# Side-chain replacements in a minibinder against a DUF2634 domain-containing protein

Target, from *Harryflintia acetispora*: MDSKLKNGDHARDARGLSIPLDADGLLIQNAMIRLMVKKGSFPLNRELGSLLWRLPRDTAGANALVSGYVQEALGPLRGVQVDGASCAYAGDRLTVHVSLTLRESKKTVELGVAL

Starting binder, 71 residues: MSNKSKEELIAELRELIAEIERKIAKSDTTSPTIELHVLIVAFELETQGEKLSKKTLEKMIKFIKKLLKEV

Predicted complex (target, then binder):
């Protein structure tokens, strides 16, 4: 529909606000929000979000905790199943990789969240 | 407190979201936290819209107005 949207006047399509999303797209965007928001930081719903910013900065420690933190963040989202999670550095940034199955469509999805 | 209808509150919130998104787009210094909070409100309005109570819509409007002062 609005294929010209960018971070300027047309930024809504990439962020999912001005483009109709199908059910799968809404689930994926909901999952990304829940992973990226610092739990407690959103005053209108302090339960929304994740504890991923609390992951230890060493790769082994982070990988020991990341699956539990991801499952906690996505647990309220009934339409997804968490298949796995891991993290690794890309440069100086710790990146969390999450594998999901969308329960209705049975499609698998890979998400990446940079911390 | 507003005596606006739910439809009027939804329209007002949509206008406020559009306004703050335009300001964010013009700014190189907006906090990622603000961008994400705006995204959450816009997402909730898109996905739940008419299911949101008037009280919730009023809280969202107040929240976006507060964020507008920060961008």
């Amino acid at each position: 529909m609005d294929s010209k949207l960018k971070n300027g006047d047309h930024a809504r399509d990439a962020r999912g606000l001005s483009i109709p999303l199908d059910a799968d797209g809404l689930l994926i965007q909901n999952a990304m929000i829940r992973l990226m928001v610092k739990k407690g930081s959103f005053p209108l719903n302090r339960e929304l979000g994740s504890l991923l910013w609390r992951l230890p900065r060493d790769t082994a420690g982070a990988n020991a905790l990341v699956s539990g933190y991801v499952q906690e963040a996505l647990g309220p989202l009934r339409g997804v199943q968490v298949d796995g999670a891991s993290c690794a550095y890309a440069g100086d940034r710790l990146t969390v990789h999450v594998s999901l199955t969308l329960r209705e469509s049975k499609k698998t999805v890979e998400l990446g969240v940079a911390l | 407190m507003s005596n606006k209808s739910k439809e009027e509150l939804i329209a007002e919130l949509r206008e406020l979201i559009a306004e703050i998104e335009r300001k964010i787009a013009k700014s190189d210094t907006t906090s990622p936290t603000i961008e994400l909070h705006v995204l959450i409100v816009a997402f909730e309005l898109e996905t739940q819209g008419e299911k949101l109570s008037k009280k919730t819509l009023e809280k969202m409007i107040k929240f976006i107005k507060k964020l507008l002062k920060e961008v």

The site combined a helical stretch of the target (Leu26, Gln29, Asn30, Ile33, Met36) with loop residues, including Val37, Ser41, Phe42, Pro43, Leu44 and Leu48. The starting binder met it mainly through helix 2, while helix 3 lay against target residues 42 to 44. All structures and binding effects described here were computed, not measured.

## 1. Phe63→Gly

Swapping in Phe63→Gly gave a far weaker predicted binder than the starting design. From helix 3, the binder's phenyl ring had rested against target Phe42, Pro43 and Leu44. With glycine, no reliable binding arrangement emerged. Glycine offers no side chain and tends to destabilize helices, and either effect could have contributed.

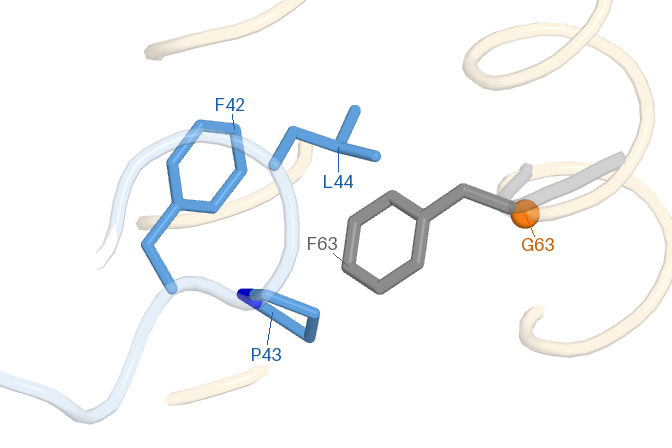
Phe63→Gly overlaid on the earlier pose near target Phe42, Pro43 and Leu44, with the old side chain gray, the new one orange and target residues blue. Throughout, dashed lines are the polar contacts of just the one model drawn; only those that persist from model to model count as bonds in the text.

## 2. Val41→Arg

Given Val41→Arg, expected binding was greatly diminished. The binder's valine, on helix 2, had packed against target Phe42, and the variant could not be placed with confidence. A long, charged side chain was probably a poor substitute for a compact hydrocarbon beside this ring.

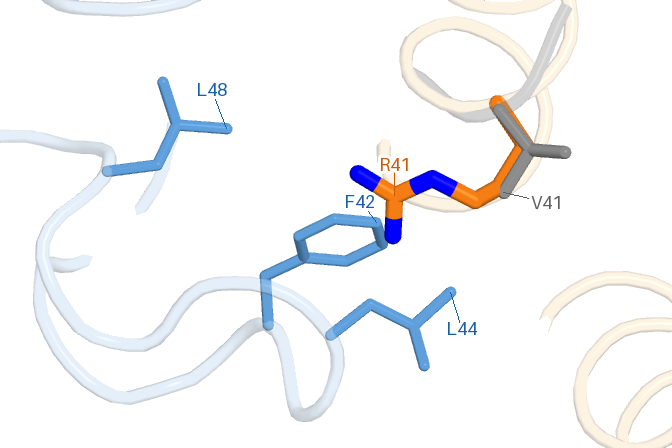
Val41→Arg overlaid on the earlier pose near target Phe42, Leu44 and Leu48.

## 3. Glu46→Trp

When Glu46→Trp was introduced, predicted binding weakened. The glutamate on binder helix 2 had only grazed target Leu17 and Ile19, whereas tryptophan packed against target Leu26. This added hydrophobic contact left the decline unexplained.

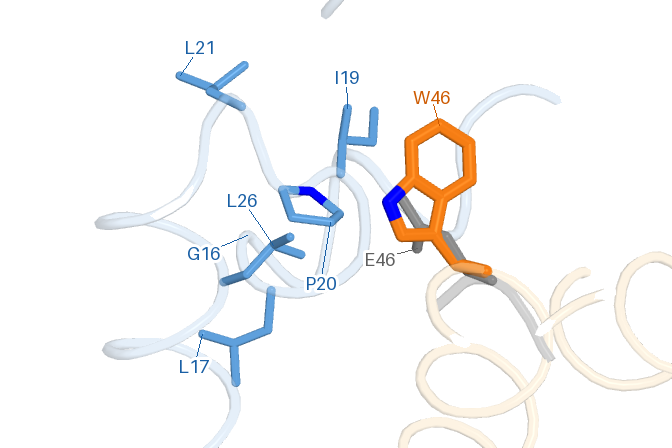
Glu46→Trp with target Leu17, Ile19, Leu21 and Leu26.

## 4. Ala42→Leu

With Ala42→Leu swapped in, the modelled binder bound much like the starting design. Alanine on binder helix 2 had touched target Leu17, but the pose shifted and leucine found no consistent partner. The original contact therefore seemed dispensable, and the replacement was not kept.

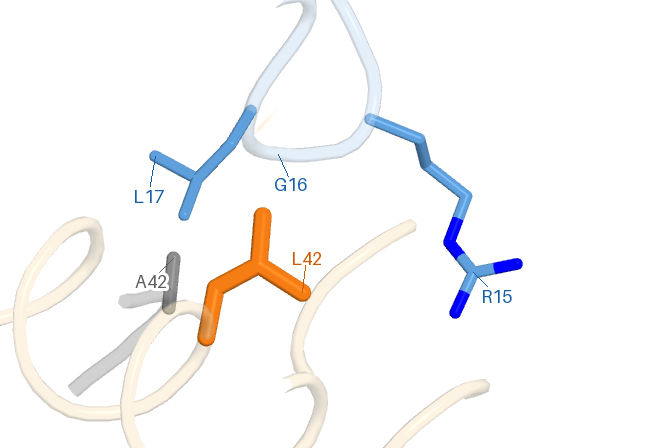
Ala42→Leu with target Arg15, Gly16 and Leu17.

## 5. Val41→Tyr

Given Val41→Tyr, the model anticipated sharply diminished binding. Where the binder's valine had met target Phe42, tyrosine might have offered ring-to-ring packing, yet no dependable pose was found. Since this uncharged residue fared as poorly as arginine, bulk or shape probably mattered here.

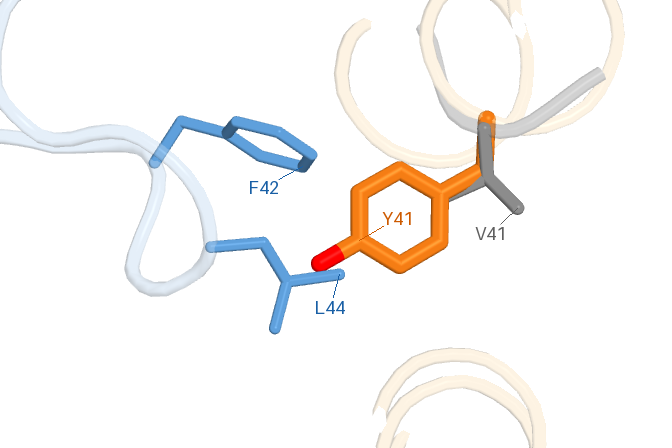
Val41→Tyr overlaid on the earlier pose near target Phe42 and Leu44.

## 6. Lys59→Leu

On introducing Lys59→Leu, computed binding stayed about the same. The pose moved, but both side chains at this binder helix 3 position merely brushed target Leu44. A more hydrophobic residue apparently offered little at the margin of the interface, and lysine was retained.

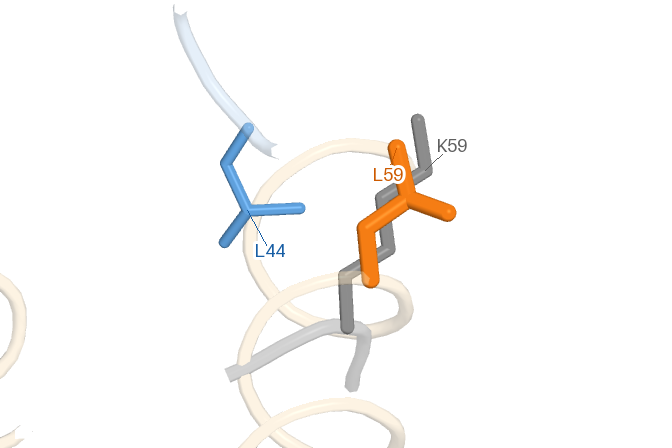
Lys59→Leu with target Leu44.

## 7. Phe63→Ala

Swapping in Phe63→Ala left a much weaker binder in the prediction. The ring that had covered target Phe42, Pro43 and Leu44 was reduced to a methyl group, and the pose became uncertain. Alanine favors helices, so its resemblance to the glycine variant pointed to the missing ring as the shared cause.

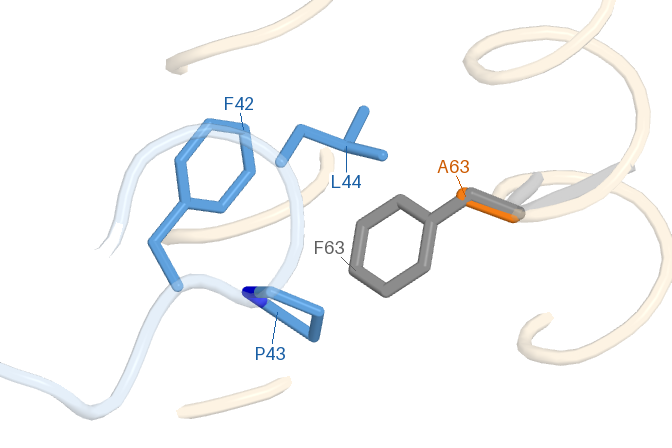
Phe63→Ala overlaid on the earlier pose near target Phe42, Pro43 and Leu44.

## 8. Phe43→His

Given Phe43→His, expected binding was greatly improved. Phenylalanine on binder helix 2 had packed against target Leu26, Gln29, Asn30 and Ile33. Histidine kept these contacts and added a hydrogen bond to Gln29. Its flat, nitrogen-containing ring plausibly suited a patch that mixes hydrocarbon with amide side chains.

The pose also shifted, bringing binder Thr47 onto target Leu26 and loosening binder Met60 from target Leu44, so the hydrogen bond may not have acted alone. This variant became the best design so far and the basis for subsequent replacements.

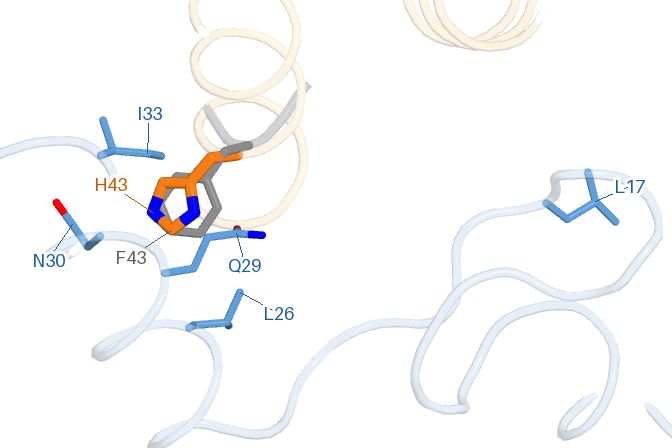
Phe43→His with target Leu26, Gln29, Asn30 and Ile33.

## 9. Leu39→Tyr/Ile40→Thr

When Leu39→Tyr/Ile40→Thr was introduced, predicted binding fell far below that of the best design so far. Both positions lay on binder helix 2, and the pose shifted. Leu39 had by now come to rest on target Ile33; tyrosine kept that contact, reached target Gly16 and Gln29, and hydrogen-bonded to the latter.

Binder Ile40 had spanned target Ile33, Val37, Phe42 and Leu48, but the smaller, polar threonine reached only Ile33 and Phe42. Poorer filling of this hydrophobic cluster was a plausible cost, although neither replacement was tested alone.

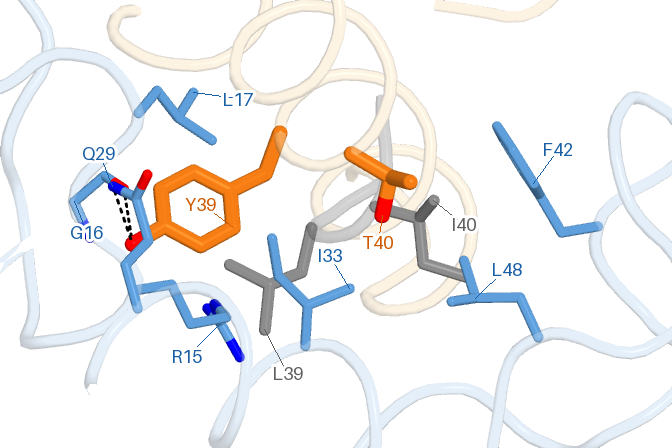
Leu39→Tyr/Ile40→Thr with target Gly16, Gln29, Ile33, Phe42 and Leu48.

## 10. Glu35→Lys

With Glu35→Lys swapped in, modelled binding was comparable to that of the best design so far. Neither residue at this binder helix 2 position held a persistent contact with the target, which probably explained why charge reversal mattered little despite a shift in pose. Glutamate was retained.

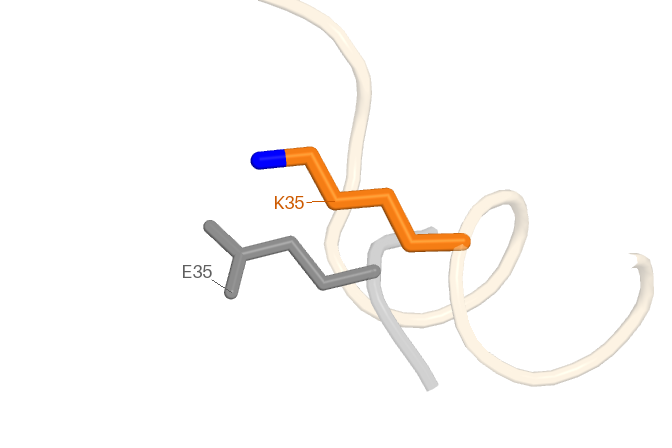
Glu35→Lys, with no target residue close enough to be drawn.

## 11. Met60→Trp

Given Met60→Trp, the model expected diminished binding. Methionine on binder helix 3 had only skimmed target Leu44, whereas tryptophan packed against it, as did the neighboring binder Lys59. The contacts did not account for the loss, but more packing on Leu44 was evidently no guarantee of a gain.

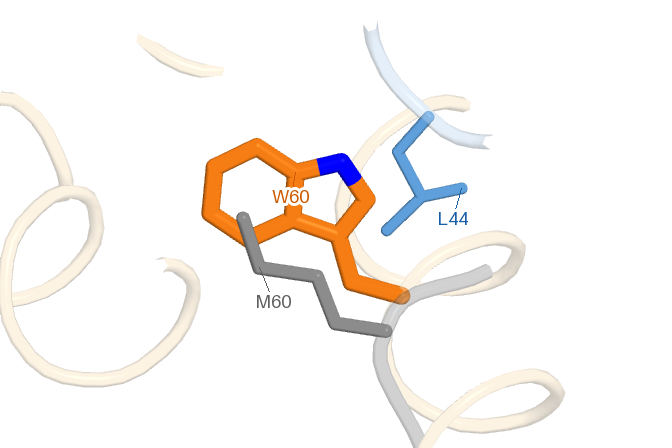
Met60→Trp with target Leu44.

## 12. Val41→Ala

On introducing Val41→Ala, computed binding weakened greatly. Alanine lost the contact that the binder's valine had made with target Phe42, and renewed packing of binder Met60 on target Leu44 did not compensate. With larger and smaller residues both unfavorable, this position appeared to need a close fit.

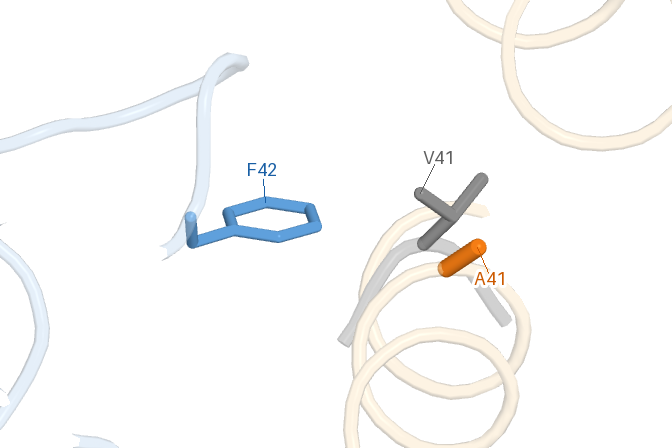
Val41→Ala with target Phe42.

## 13. His37→Arg/His43→Phe

Swapping in His37→Arg/His43→Phe produced a far weaker predicted binder. The variant adopted a different pose. On binder helix 2, His37 had packed on target Phe42, and arginine touched both Phe42 and Pro43. The restored phenylalanine added target Leu17 and Leu21 to the contacts histidine had made, but could not hydrogen-bond to target Gln29. The decline agreed with the preference for histidine seen in variant 8, although the contribution of arginine remained unknown.

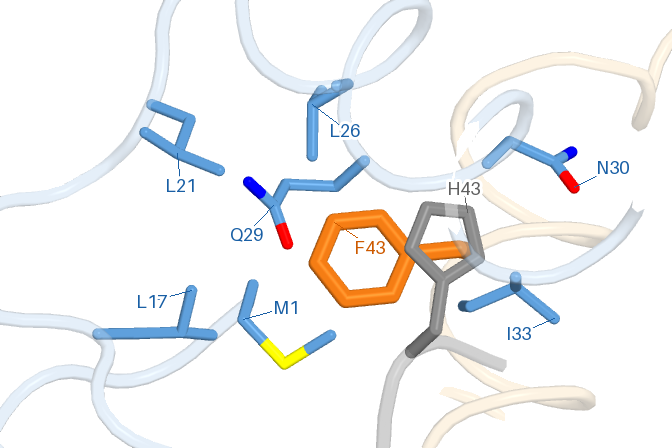
His43→Phe with target Leu17, Leu21, Leu26, Gln29, Asn30 and Ile33.

## 14. Pro32→Arg/Phe63→Tyr

Given Pro32→Arg/Phe63→Tyr, expected binding was improved. Proline on binder helix 2 had lacked a stable partner, while arginine hydrogen-bonded to the backbone of Ala114 in a target strand. Tyrosine preserved the ring packing on target Phe42 and Pro43, though not on Leu44. Binder His37 also gained a hydrogen bond to target Ser41.

The new polar contacts, together with a retained aromatic ring, may have explained the gain, which could not be assigned to either replacement alone. Both were carried forward with His43 as the best design so far.

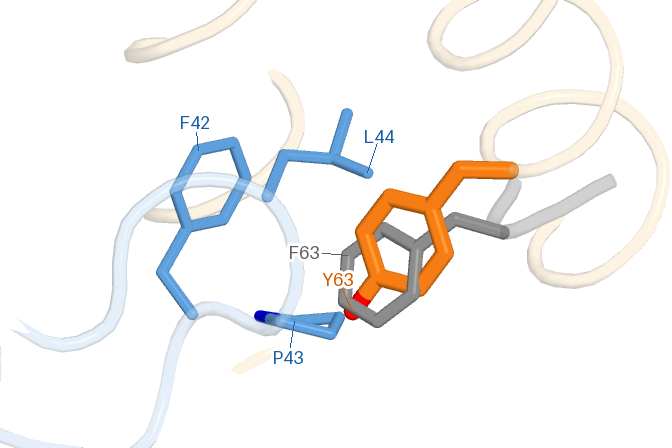
Phe63→Tyr with target Phe42, Pro43 and Leu44.

## 15. Val41→Glu/His43→Ser

When Val41→Glu/His43→Ser was introduced, predicted binding weakened. Binder His43 had packed on the target helix and, by this stage, hydrogen-bonded to both Gln29 and Asn30. Serine made only glancing contact with target Gln29 and Ile33, suggesting that polarity without reach was insufficient.

Glutamate kept the valine's contact with target Phe42, though it placed a charge beside the ring. The pose shifted, and binder Lys59 settled on target Leu44. Either replacement could have contributed to the loss.

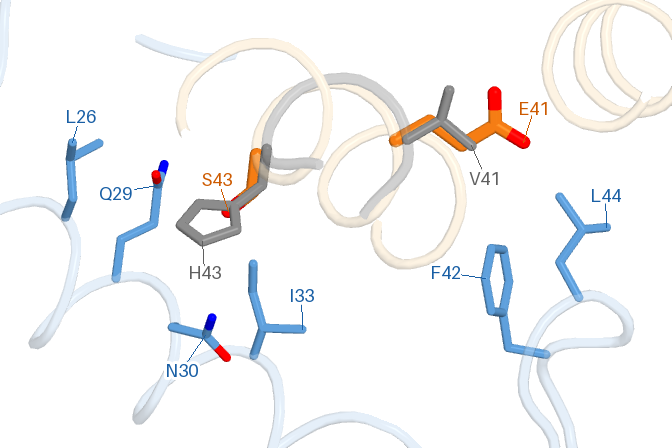
Val41→Glu/His43→Ser with target Leu26, Gln29, Asn30, Ile33, Phe42 and Leu44.

## 16. Thr47→Gln

With Thr47→Gln swapped in, the modelled binder bound about as well as the best design so far. Threonine on binder helix 2 had packed on target Leu26, whereas glutamine only lightly touched target Leu26 and Asn30. That packing thus seemed to contribute little, and threonine was retained.

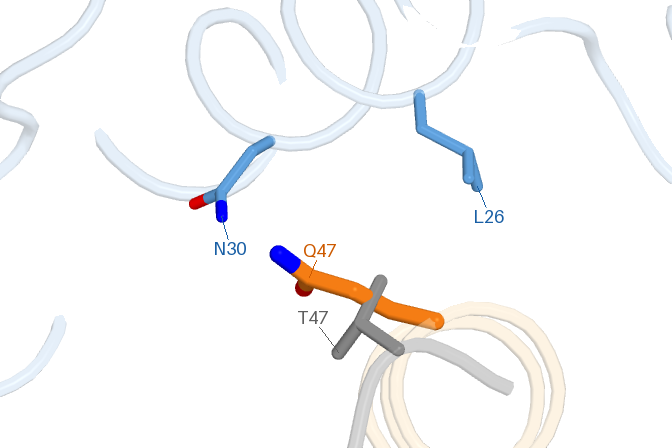
Thr47→Gln with target Leu26 and Asn30.

## Final design and preferences of the site

The best design overall was variant 14, carrying Pro32→Arg/Phe43→His/Phe63→Tyr. It had a confidently modelled interface and was predicted to bind far better than the starting design.

Final binder: MSNKSKEELIAELRELIAEIERKIAKSDTTSRTIELHVLIVAHELETQGEKLSKKTLEKMIKYIKKLLKEV

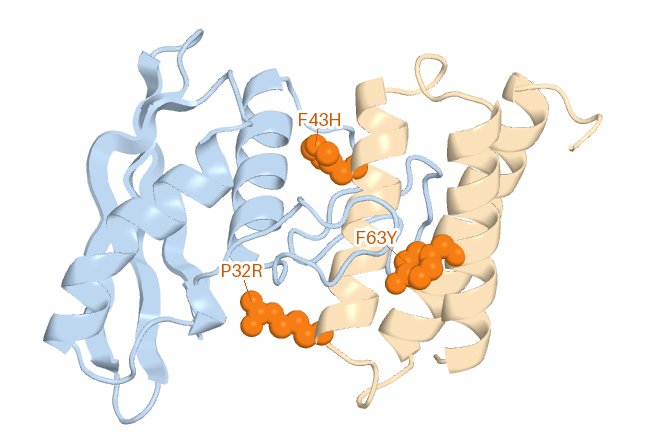
The final complex, with the target pale blue, the binder pale orange and side chains that differ from the start as orange spheres.

The predictions favored a hydrophobic center bordered by hydrogen bonds. Binder Leu36, Leu39 and Ile40 covered target Ile33, Met36, Val37, Phe42 and Leu48, although none of these binder positions was varied alone. Around target Phe42, the preference was for compact, nonpolar valine at binder position 41 and an aromatic ring at 63, with His37 packing alongside and bonding to target Ser41. Against the target helix, histidine at binder position 43 gave the clearest single gain, combining ring packing with hydrogen bonds to Gln29 and Asn30. Binder Arg32, reaching the backbone of target Ala114, was favored in combination with Tyr63.

The predictions argued against removing the ring at binder position 63, enlarging or shrinking Val41, and placing tryptophan at 46 or 60. They also disfavored the paired replacements that removed Ile40 or His43. The replacements tried at binder positions 35, 42, 47 and 59 made little computed difference.